Nanobody variants against a DUF3768 domain-containing protein

The surface this nanobody covers on its target, a DUF3768 domain-containing protein from Alphaproteobacteria, runs from a helix near the N-terminus across several strands and their neighboring loops, mixing nonpolar side chains with charged ones. All structures and binding outcomes here are computed, with none measured in the laboratory.

The target sequence is: MTAVLDADRVRALNDILRHTLSGGTLVLTAGVITLGRERQQVILDAVAAFDRFDSDNDPHDFGAVEVAGKRVLWKIDYHDHSGRYASPDLADTSVTRRVLTVMLAEEY

The starting nanobody sequence is: QLQLVESGGGLVQAGGSMRLSCAASRNVFSLWLGWHRQAPGKQRELVAKIHYGLTSYADSVKGRFTISRDNTKNTVYLQMNSLKVEDTAVYYCAADDPMLEKTYWGQGTQVTVSS

Here is the predicted structure of the unmutated complex.
């Protein structure tokens, strides 16, 4: 069976990372860290619960939430093992380093 | 800010091939990159888009056109094969940043396919 890039598989991997923080690295920006651990957890819960995706061809790799009195952005980026280049195959976890970044909108 | 500059357009006979290039002024890895076209008297239409390795094509160009990117040069390409007179249009490079809810456009390059 020939492997083909599958948008549904990319979406599923991104959802796992967003929901469970598994399969990748979580990065909180300085603005989010400064809010403190309680607000950080409220933010992470809101990101995990996010469901306002465009239904066609959406890989579920960005969004925005209003939470903890802030507009918070989240995104997933895909790097190769070295971290220097984009992943060559987003659906292949052995060659992809997924990074979920959560930031305040004013930091973007 | 992000600037996009298209090149590679021109005159080609039907059945021929042509490759368009779009140079971005900065890193665009995380953006949705694409090509649109506008024929005289028609609305601008999406031709192809790419996000990392995920690609999508208009039905009218599937199997004939290929979008690709060179991450080392901040450049996106459109390889156009088996060209038809109906492909005649101004082709525009686009980069969509959904975090900013903003699309950046190039100035366009003319492609003319003669019979």
């Amino acid at each position: 069976m020939t492997a083909v890039l599958d948008a549904d598989r990319v979406r599923a991997l991104n959802d796992i990372l967003r929901h469970t923080l598994s399969g990748g690295t979580l990065v909180l920006t300085a603005g989010v860290i400064t809010l403190g651990r309680e607000r950080q957890q409220v933010i992470l819960d809101a990101v995990a619960a996010f469901d306002r995706f465009d239904s066609d061809n959406d890989p579920h790799d960005f969004g925005a939430v209003e939470v903890a009195g802030k507009r918070v952005l989240w995104k997933i980026d895909y790097h190769d093992h070295s971290g220097r280049y984009a992943s060559p195959d987003l659906a292949d976890t052995s060659v992809t380093r997924r990074v979920l970044t959560v930031m305040l909108a004013e930091e973007y | 800010q992000l600037q996009l500059v298209e090149s590679g357009g021109g005159l080609v006979q039907a059945g021929g091939s042509m490759r368009l290039s779009c140079a971005a002024s900065r890193n665009v890895f995380s953006l949705w990159l694409g090509w649109h076209r506008q024929a005289p008297g028609k609305q601008r239409e999406l031709v192809a888009k790419i996000h990392y390795g995920l690609t999508s094509y208009a039905d009218s160009v599937k199997g004939r056109f290929t979008i690709s990117r060179d991450n080392t040069k901040n450049t996106v390409y459109l390889q156009m094969n088996s060209l038809k007179v109906e492909d005649t249009a101004v082709y525009y490079c686009a980069a969509d940043d959904p975090m900013l809810e903003k699309t950046y456009w190039g100035q366009g390059t003319q492609v003319t396919v003669s019979s």

Residues are numbered sequentially along each chain, without an antibody numbering scheme. All edits are in the binder, whose recognition loops are CDR1, CDR2 and CDR3. Each round is compared with the current lead, the best design so far, beginning with the starting nanobody.

What does L54M do in CDR2? Predicted binding is reduced. Leucine rests against target A7 and V10 in the helix and P59 in a loop, whereas the methionine variant cannot be placed reliably. Both side chains are nonpolar, so greasiness alone seems insufficient here.

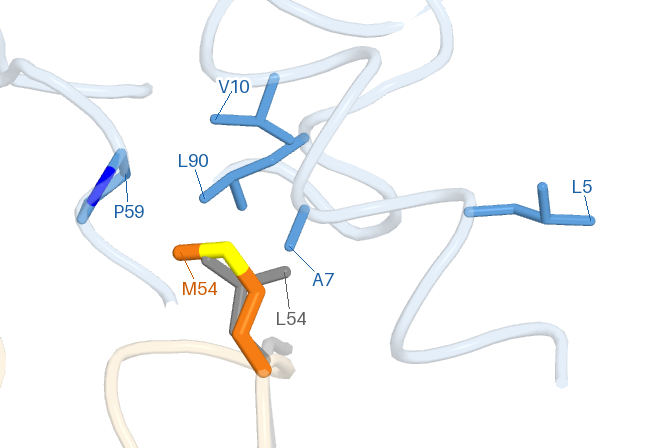
L54M near target A7, V10 and P59, with the old side chain gray, the new one orange and target residues blue. Each close-up shows one of several predicted models, with close polar atoms joined by dashes; a bond that most other predictions lack is treated as absent in the text.

How does L54I fare at the same site? It underperforms in silico. No dependable bound structure emerges to compare with leucine's contacts. Isoleucine has the same atoms but branches closer to the backbone, which suggests that shape matters, either for the fit or for the loop's conformation.

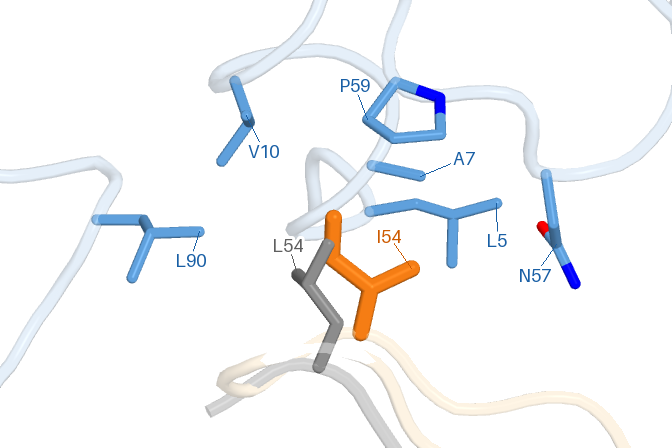
L54I beside target A7, V10, P59 and L90.

What happens with L54Q+D97R, spanning CDR2 and CDR3? The pair is disfavored by the calculation. A polar amide replaces leucine at a nonpolar patch, and a long cation replaces the aspartate that hydrogen-bonds to target Y108. Either could be costly, but the variant's placement is uncertain and the effects cannot be separated.

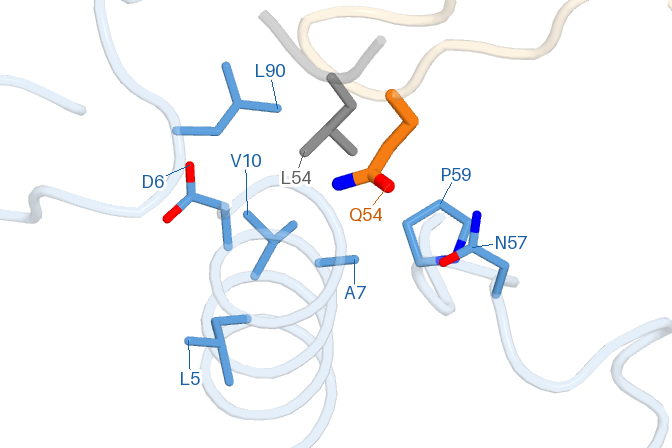
L54Q with target A7, V10, N57 and P59.

What follows from adding a side chain to CDR2 with G53T? Predicted binding is improved, and the edit is carried forward. Glycine only grazes target L90, while threonine lies lightly against S87, P88 and L90 of that target loop. These faint contacts explain little, though threonine may fill a small gap or steady a flexible backbone.

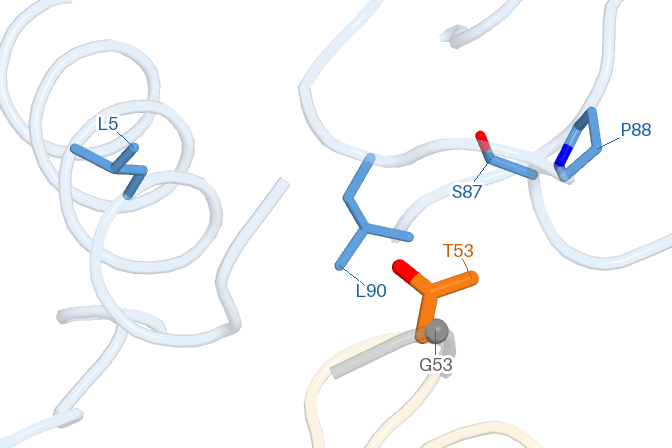
G53T beside target S87, P88 and L90.

How does CDR3 respond to M99K? The predicted effect is strongly negative. Methionine nestles among target F62, L73, K75, M103 and Y108, and the lysine variant has no trustworthy bound arrangement. A likely reason is that lysine brings a charge into a mostly nonpolar site, close to the like charge of target K75.

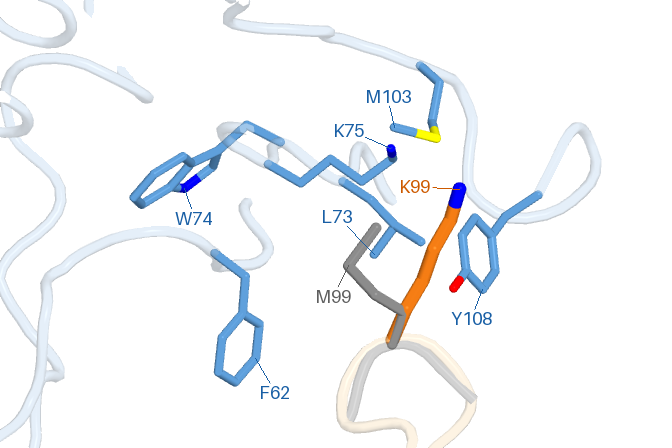
M99K laid onto the earlier design's pose, among target F62, L73, K75, M103 and Y108.

And what of M99W? It underperforms the current lead in silico, though by less than lysine does. Tryptophan keeps a largely nonpolar character, but its rigid double ring may not fit where methionine bends between target F62, L73 and M103. The modelled complex is too uncertain to confirm this.

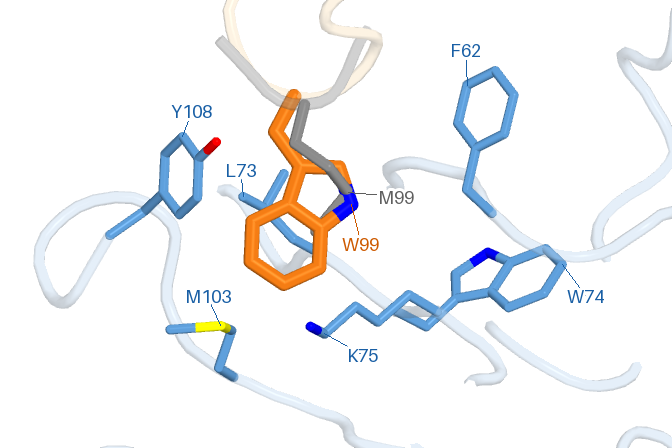
M99W among target F62, L73, K75, M103 and Y108.

What comes of F29H+D97T, in CDR1 and CDR3? Predicted binding is sharply reduced. In the current lead, binder F29 leans on target A86, and binder D97 both touches and hydrogen-bonds to target Y108. The edits make the first side chain more polar and strip the second of its charge. With no reliable structure for the variant, neither can be singled out.

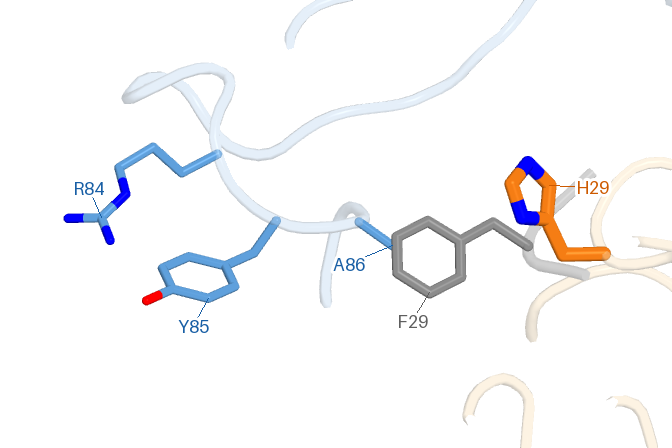
F29H near target R84, Y85 and A86.

How does H51Y+D97T compare? The calculation strongly disfavors it. Binder H51 in CDR2 hydrogen-bonds to target D61, and the longer tyrosine may not reproduce that geometry, although the variant's position is unresolved. Because D97T appears in both this round and the previous one, it could contribute to both losses, but it is not isolated.

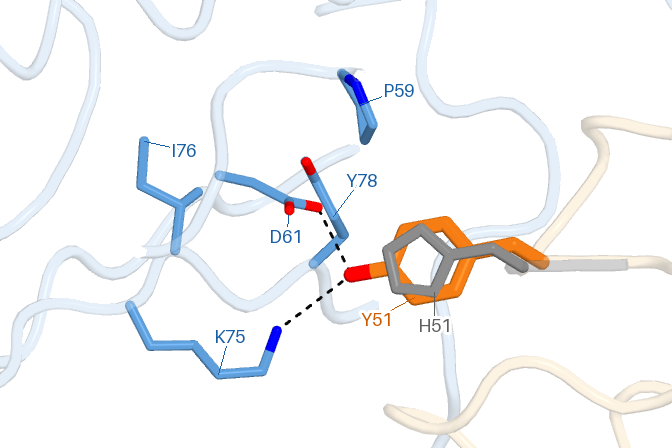
H51Y near target P59, D61 and Y78.

What is the effect of F29V+P98R, in CDR1 and CDR3? Predicted binding is greatly improved, and both edits join the current lead. Arginine keeps proline's contact with target F62 and adds salt bridges to target D54 and D58, while the smaller valine only brushes target A86. Pairing a cation with this acidic patch is a plausible explanation, but the gain belongs to the two edits together.

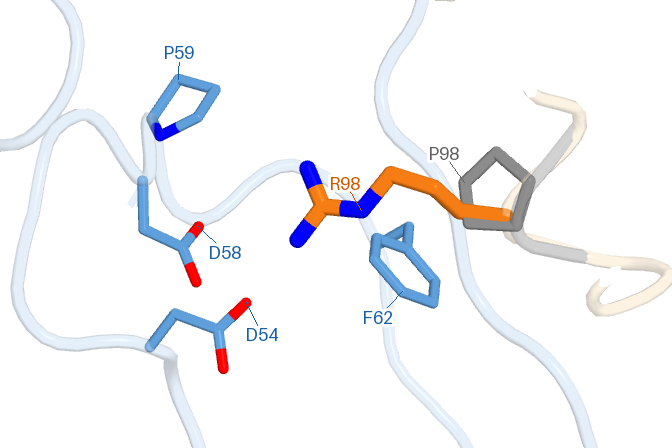
P98R with target D54, D58, P59 and F62.

What does Y52V do in CDR2? It underperforms by a wide margin in silico. Tyrosine hydrogen-bonds to target D77 and lays its ring against target Y78, A86 and L90. Valine has neither the hydroxyl nor the reach, which may be why the variant finds no convincing seat on the target.

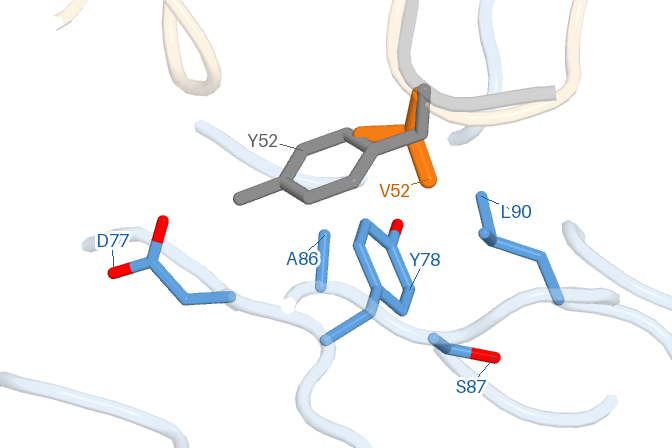
Y52V laid onto the earlier design's pose, near target D77, Y78, A86 and L90.

How does W32Y+L54Y fare across CDR1 and CDR2? The predicted effect is large and negative. Binder W32 sits against target P59, which the smaller tyrosine scarcely reaches. At binder position 54, tyrosine keeps target P59 but trades V10 and L90 for A7 and N57. Both edits give up nonpolar contact, so either may account for the loss.

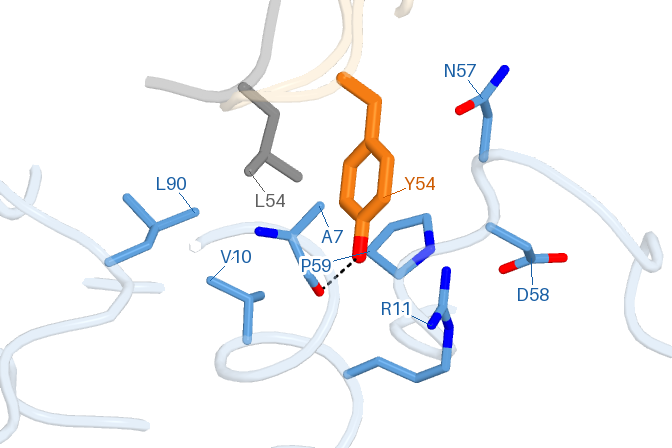
L54Y among target A7, V10, N57, P59 and L90.

What happens with M99Y in CDR3? Predicted binding is reduced. Tyrosine still meets target F62, L73, K75 and Y108 but misses M103, and binder R98 loses its salt bridge to target D58. A flat ring appears to follow this site's contours less well than a flexible chain does.

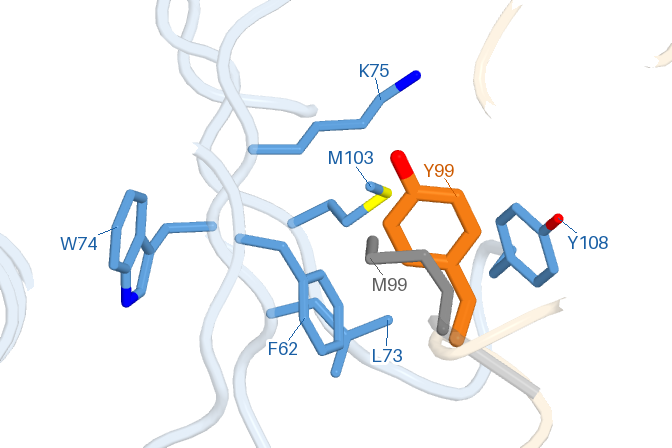
M99Y among target F62, L73, K75, M103 and Y108.

Where does Y52F+E101A leave the design? It is strongly disfavored by the calculation. Phenylalanine retains target Y78 and L90 but loses the D77 hydrogen bond and the A86 contact, while alanine in CDR3 removes a salt bridge to target R71. Binder H51 gains packing against target D61, but binder T53 and D97 lose theirs against target P88 and Y108, respectively. The missing polar links probably matter, in unknown proportions.

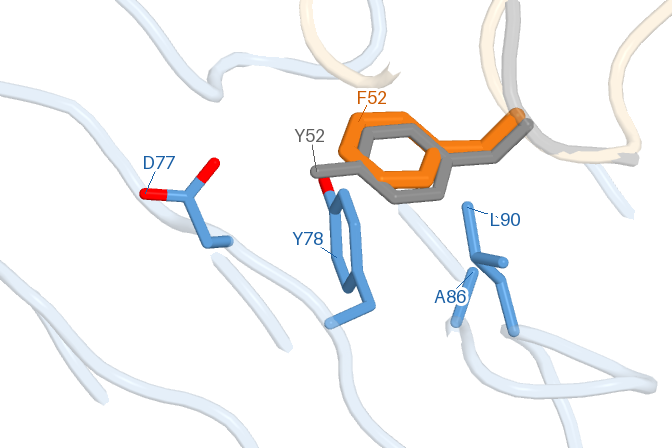
Y52F beside target D77, Y78, A86 and L90.

How does H51R play out in CDR2? Predicted binding is greatly reduced. The hydrogen bond to target D61 becomes a salt bridge, yet binder W32 comes away from target P59 and binder L54 from target V10. The longer arginine seems to satisfy its partner at the expense of nearby packing, so a new charge pair must be weighed against what it displaces.

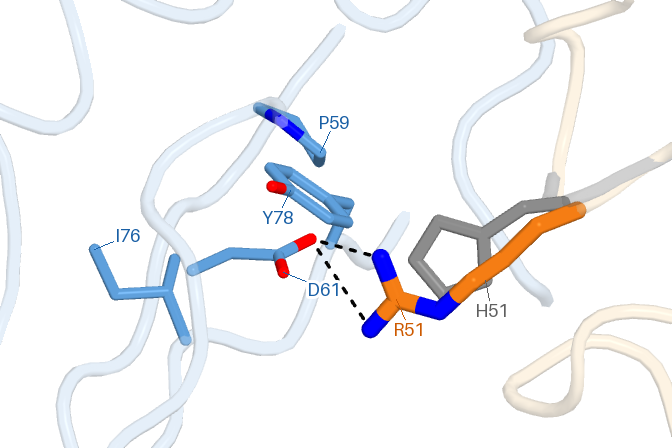
H51R with target P59, D61, I76 and Y78.

What about S56Y, farther along CDR2? It outperforms the current lead in silico and is kept. Serine hardly reaches target N57, whereas tyrosine settles against it, and binder K49 now meets it too. Binder D97 loses its hydrogen bond and packing with target Y108, and binder R98 its bridge to target D58. Broader coverage of the asparagine apparently outweighs those losses.

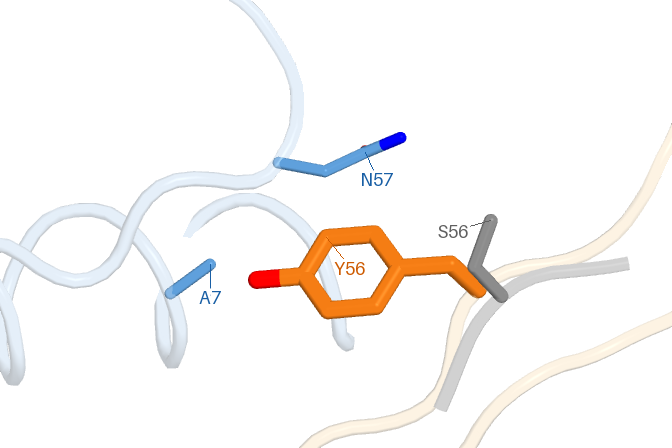
S56Y near target A7 and N57.

What does M99F do in this setting? The predicted effect is negative. Like tyrosine, phenylalanine keeps target F62, L73, K75 and Y108 while losing M103, which points to ring shape more than the hydroxyl as the difficulty. Binder D97 and R98 regain their polar links to target Y108 and D58, but binder E101 loses its salt bridge to target R71.

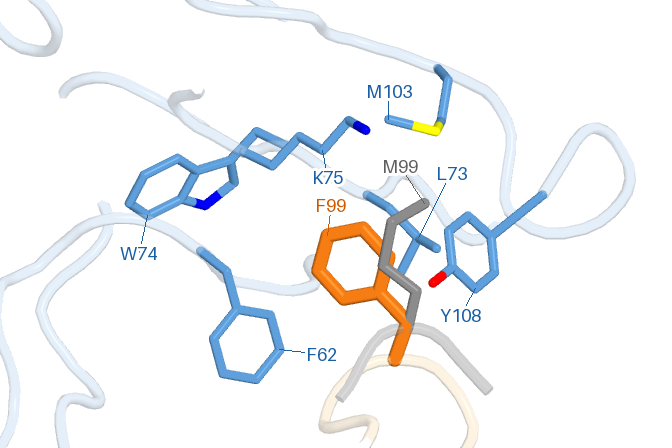
M99F among target F62, L73, K75, M103 and Y108.

How does CDR2 take Y52R+Y56L? The calculation heavily disfavors the pair. The edits remove both the tyrosine that bonds to target D77 and the one that covers target N57, and no credible complex shows what replaces those contacts. The result fits a need for aromatic side chains here without showing which matters more.

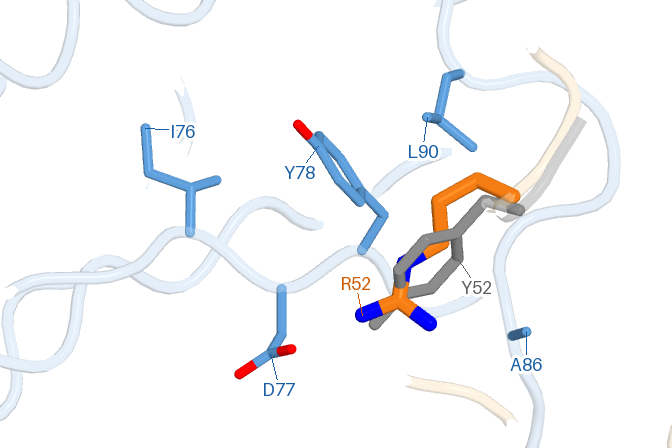
Y52R near target D77, Y78, A86 and L90.

What is the result of L54V? Predicted binding is reduced substantially. Leucine now spans target V10, P59 and L90, whereas valine, a carbon shorter, holds only V10. Together with the methionine and isoleucine results, this suggests that both the length and the branching of leucine help it connect the target's helix and loops.

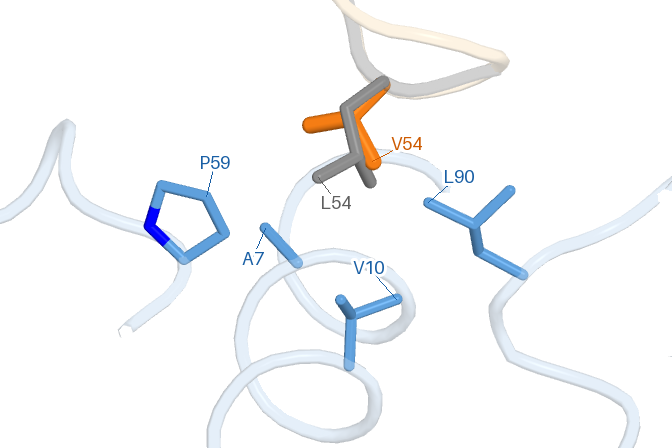
L54V with target A7, V10, P59 and L90.

How does T53W fare next door? It falls far behind the current lead in silico. Threonine by now fits against target P88 and L90 and hydrogen-bonds to the L90 backbone, while tryptophan merely skims that loop, perhaps being too bulky to tuck in. Gains elsewhere do not compensate: binder Y56 bonds to the backbone of target N57, binder D97 to target Y108, and binder R98 pairs with target D58.

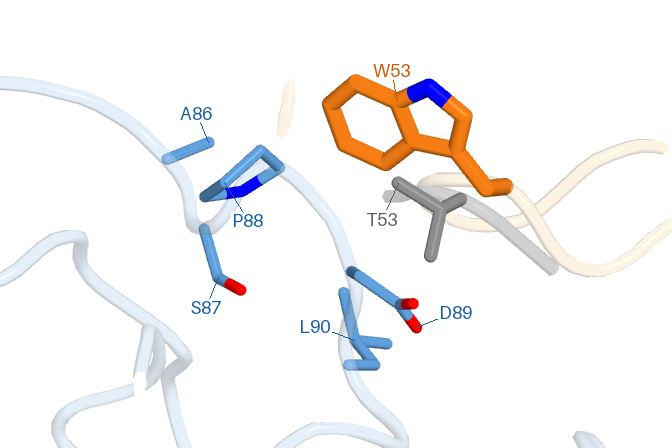
T53W beside target S87, P88 and L90.

The best design overall carries F29V+G53T+S56Y+P98R. Its predicted binding is greatly improved over the start, and its interface is modelled with confidence.

Its sequence is: QLQLVESGGGLVQAGGSMRLSCAASRNVVSLWLGWHRQAPGKQRELVAKIHYTLTYYADSVKGRFTISRDNTKNTVYLQMNSLKVEDTAVYYCAADDRMLEKTYWGQGTQVTVSS

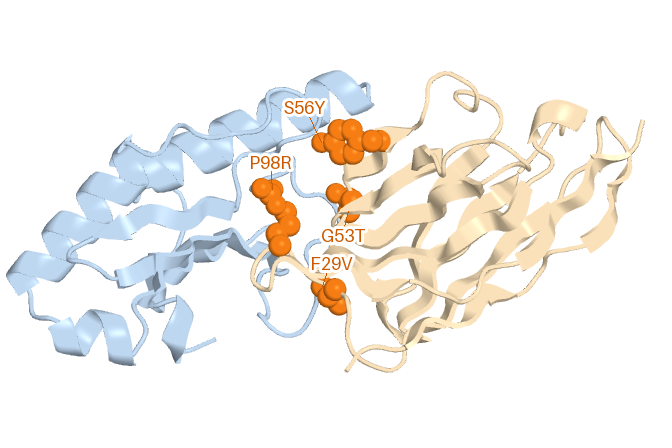
The whole final complex, with the target pale blue, the binder pale orange and side chains that differ from the start as orange spheres.

The predictions favor a binder whose CDR2 fits this target closely. That means histidine at 51 for target D61, tyrosine at 52 for target D77 and the surface around Y78, a compact threonine at 53 against target P88 and L90, and leucine at 54 across target V10, P59 and L90. Binder Y56 and K49 cover target N57, and binder W32 in CDR1 adds a broad ring on target P59.

In CDR3, the predictions favor flexible, nonpolar methionine at 99, reaching target M103, alongside binder L100 on target Y108 and binder E101 paired with target R71. Arginine at binder position 98 is favored together with valine at 29, although the final model shows it resting on target F62 without its earlier salt bridges.

The calculations weigh against lysine or aromatic rings at binder position 99, a change of length or branching at 54, and oversized side chains at 51 or 53. Every variant that replaces binder Y52 or D97 also underperforms in silico, though the aspartate is edited only in pairs and ends without a steady contact. Overall, this target is predicted to reward added contact where the close fit around binder positions 51 to 54 and 99 is preserved.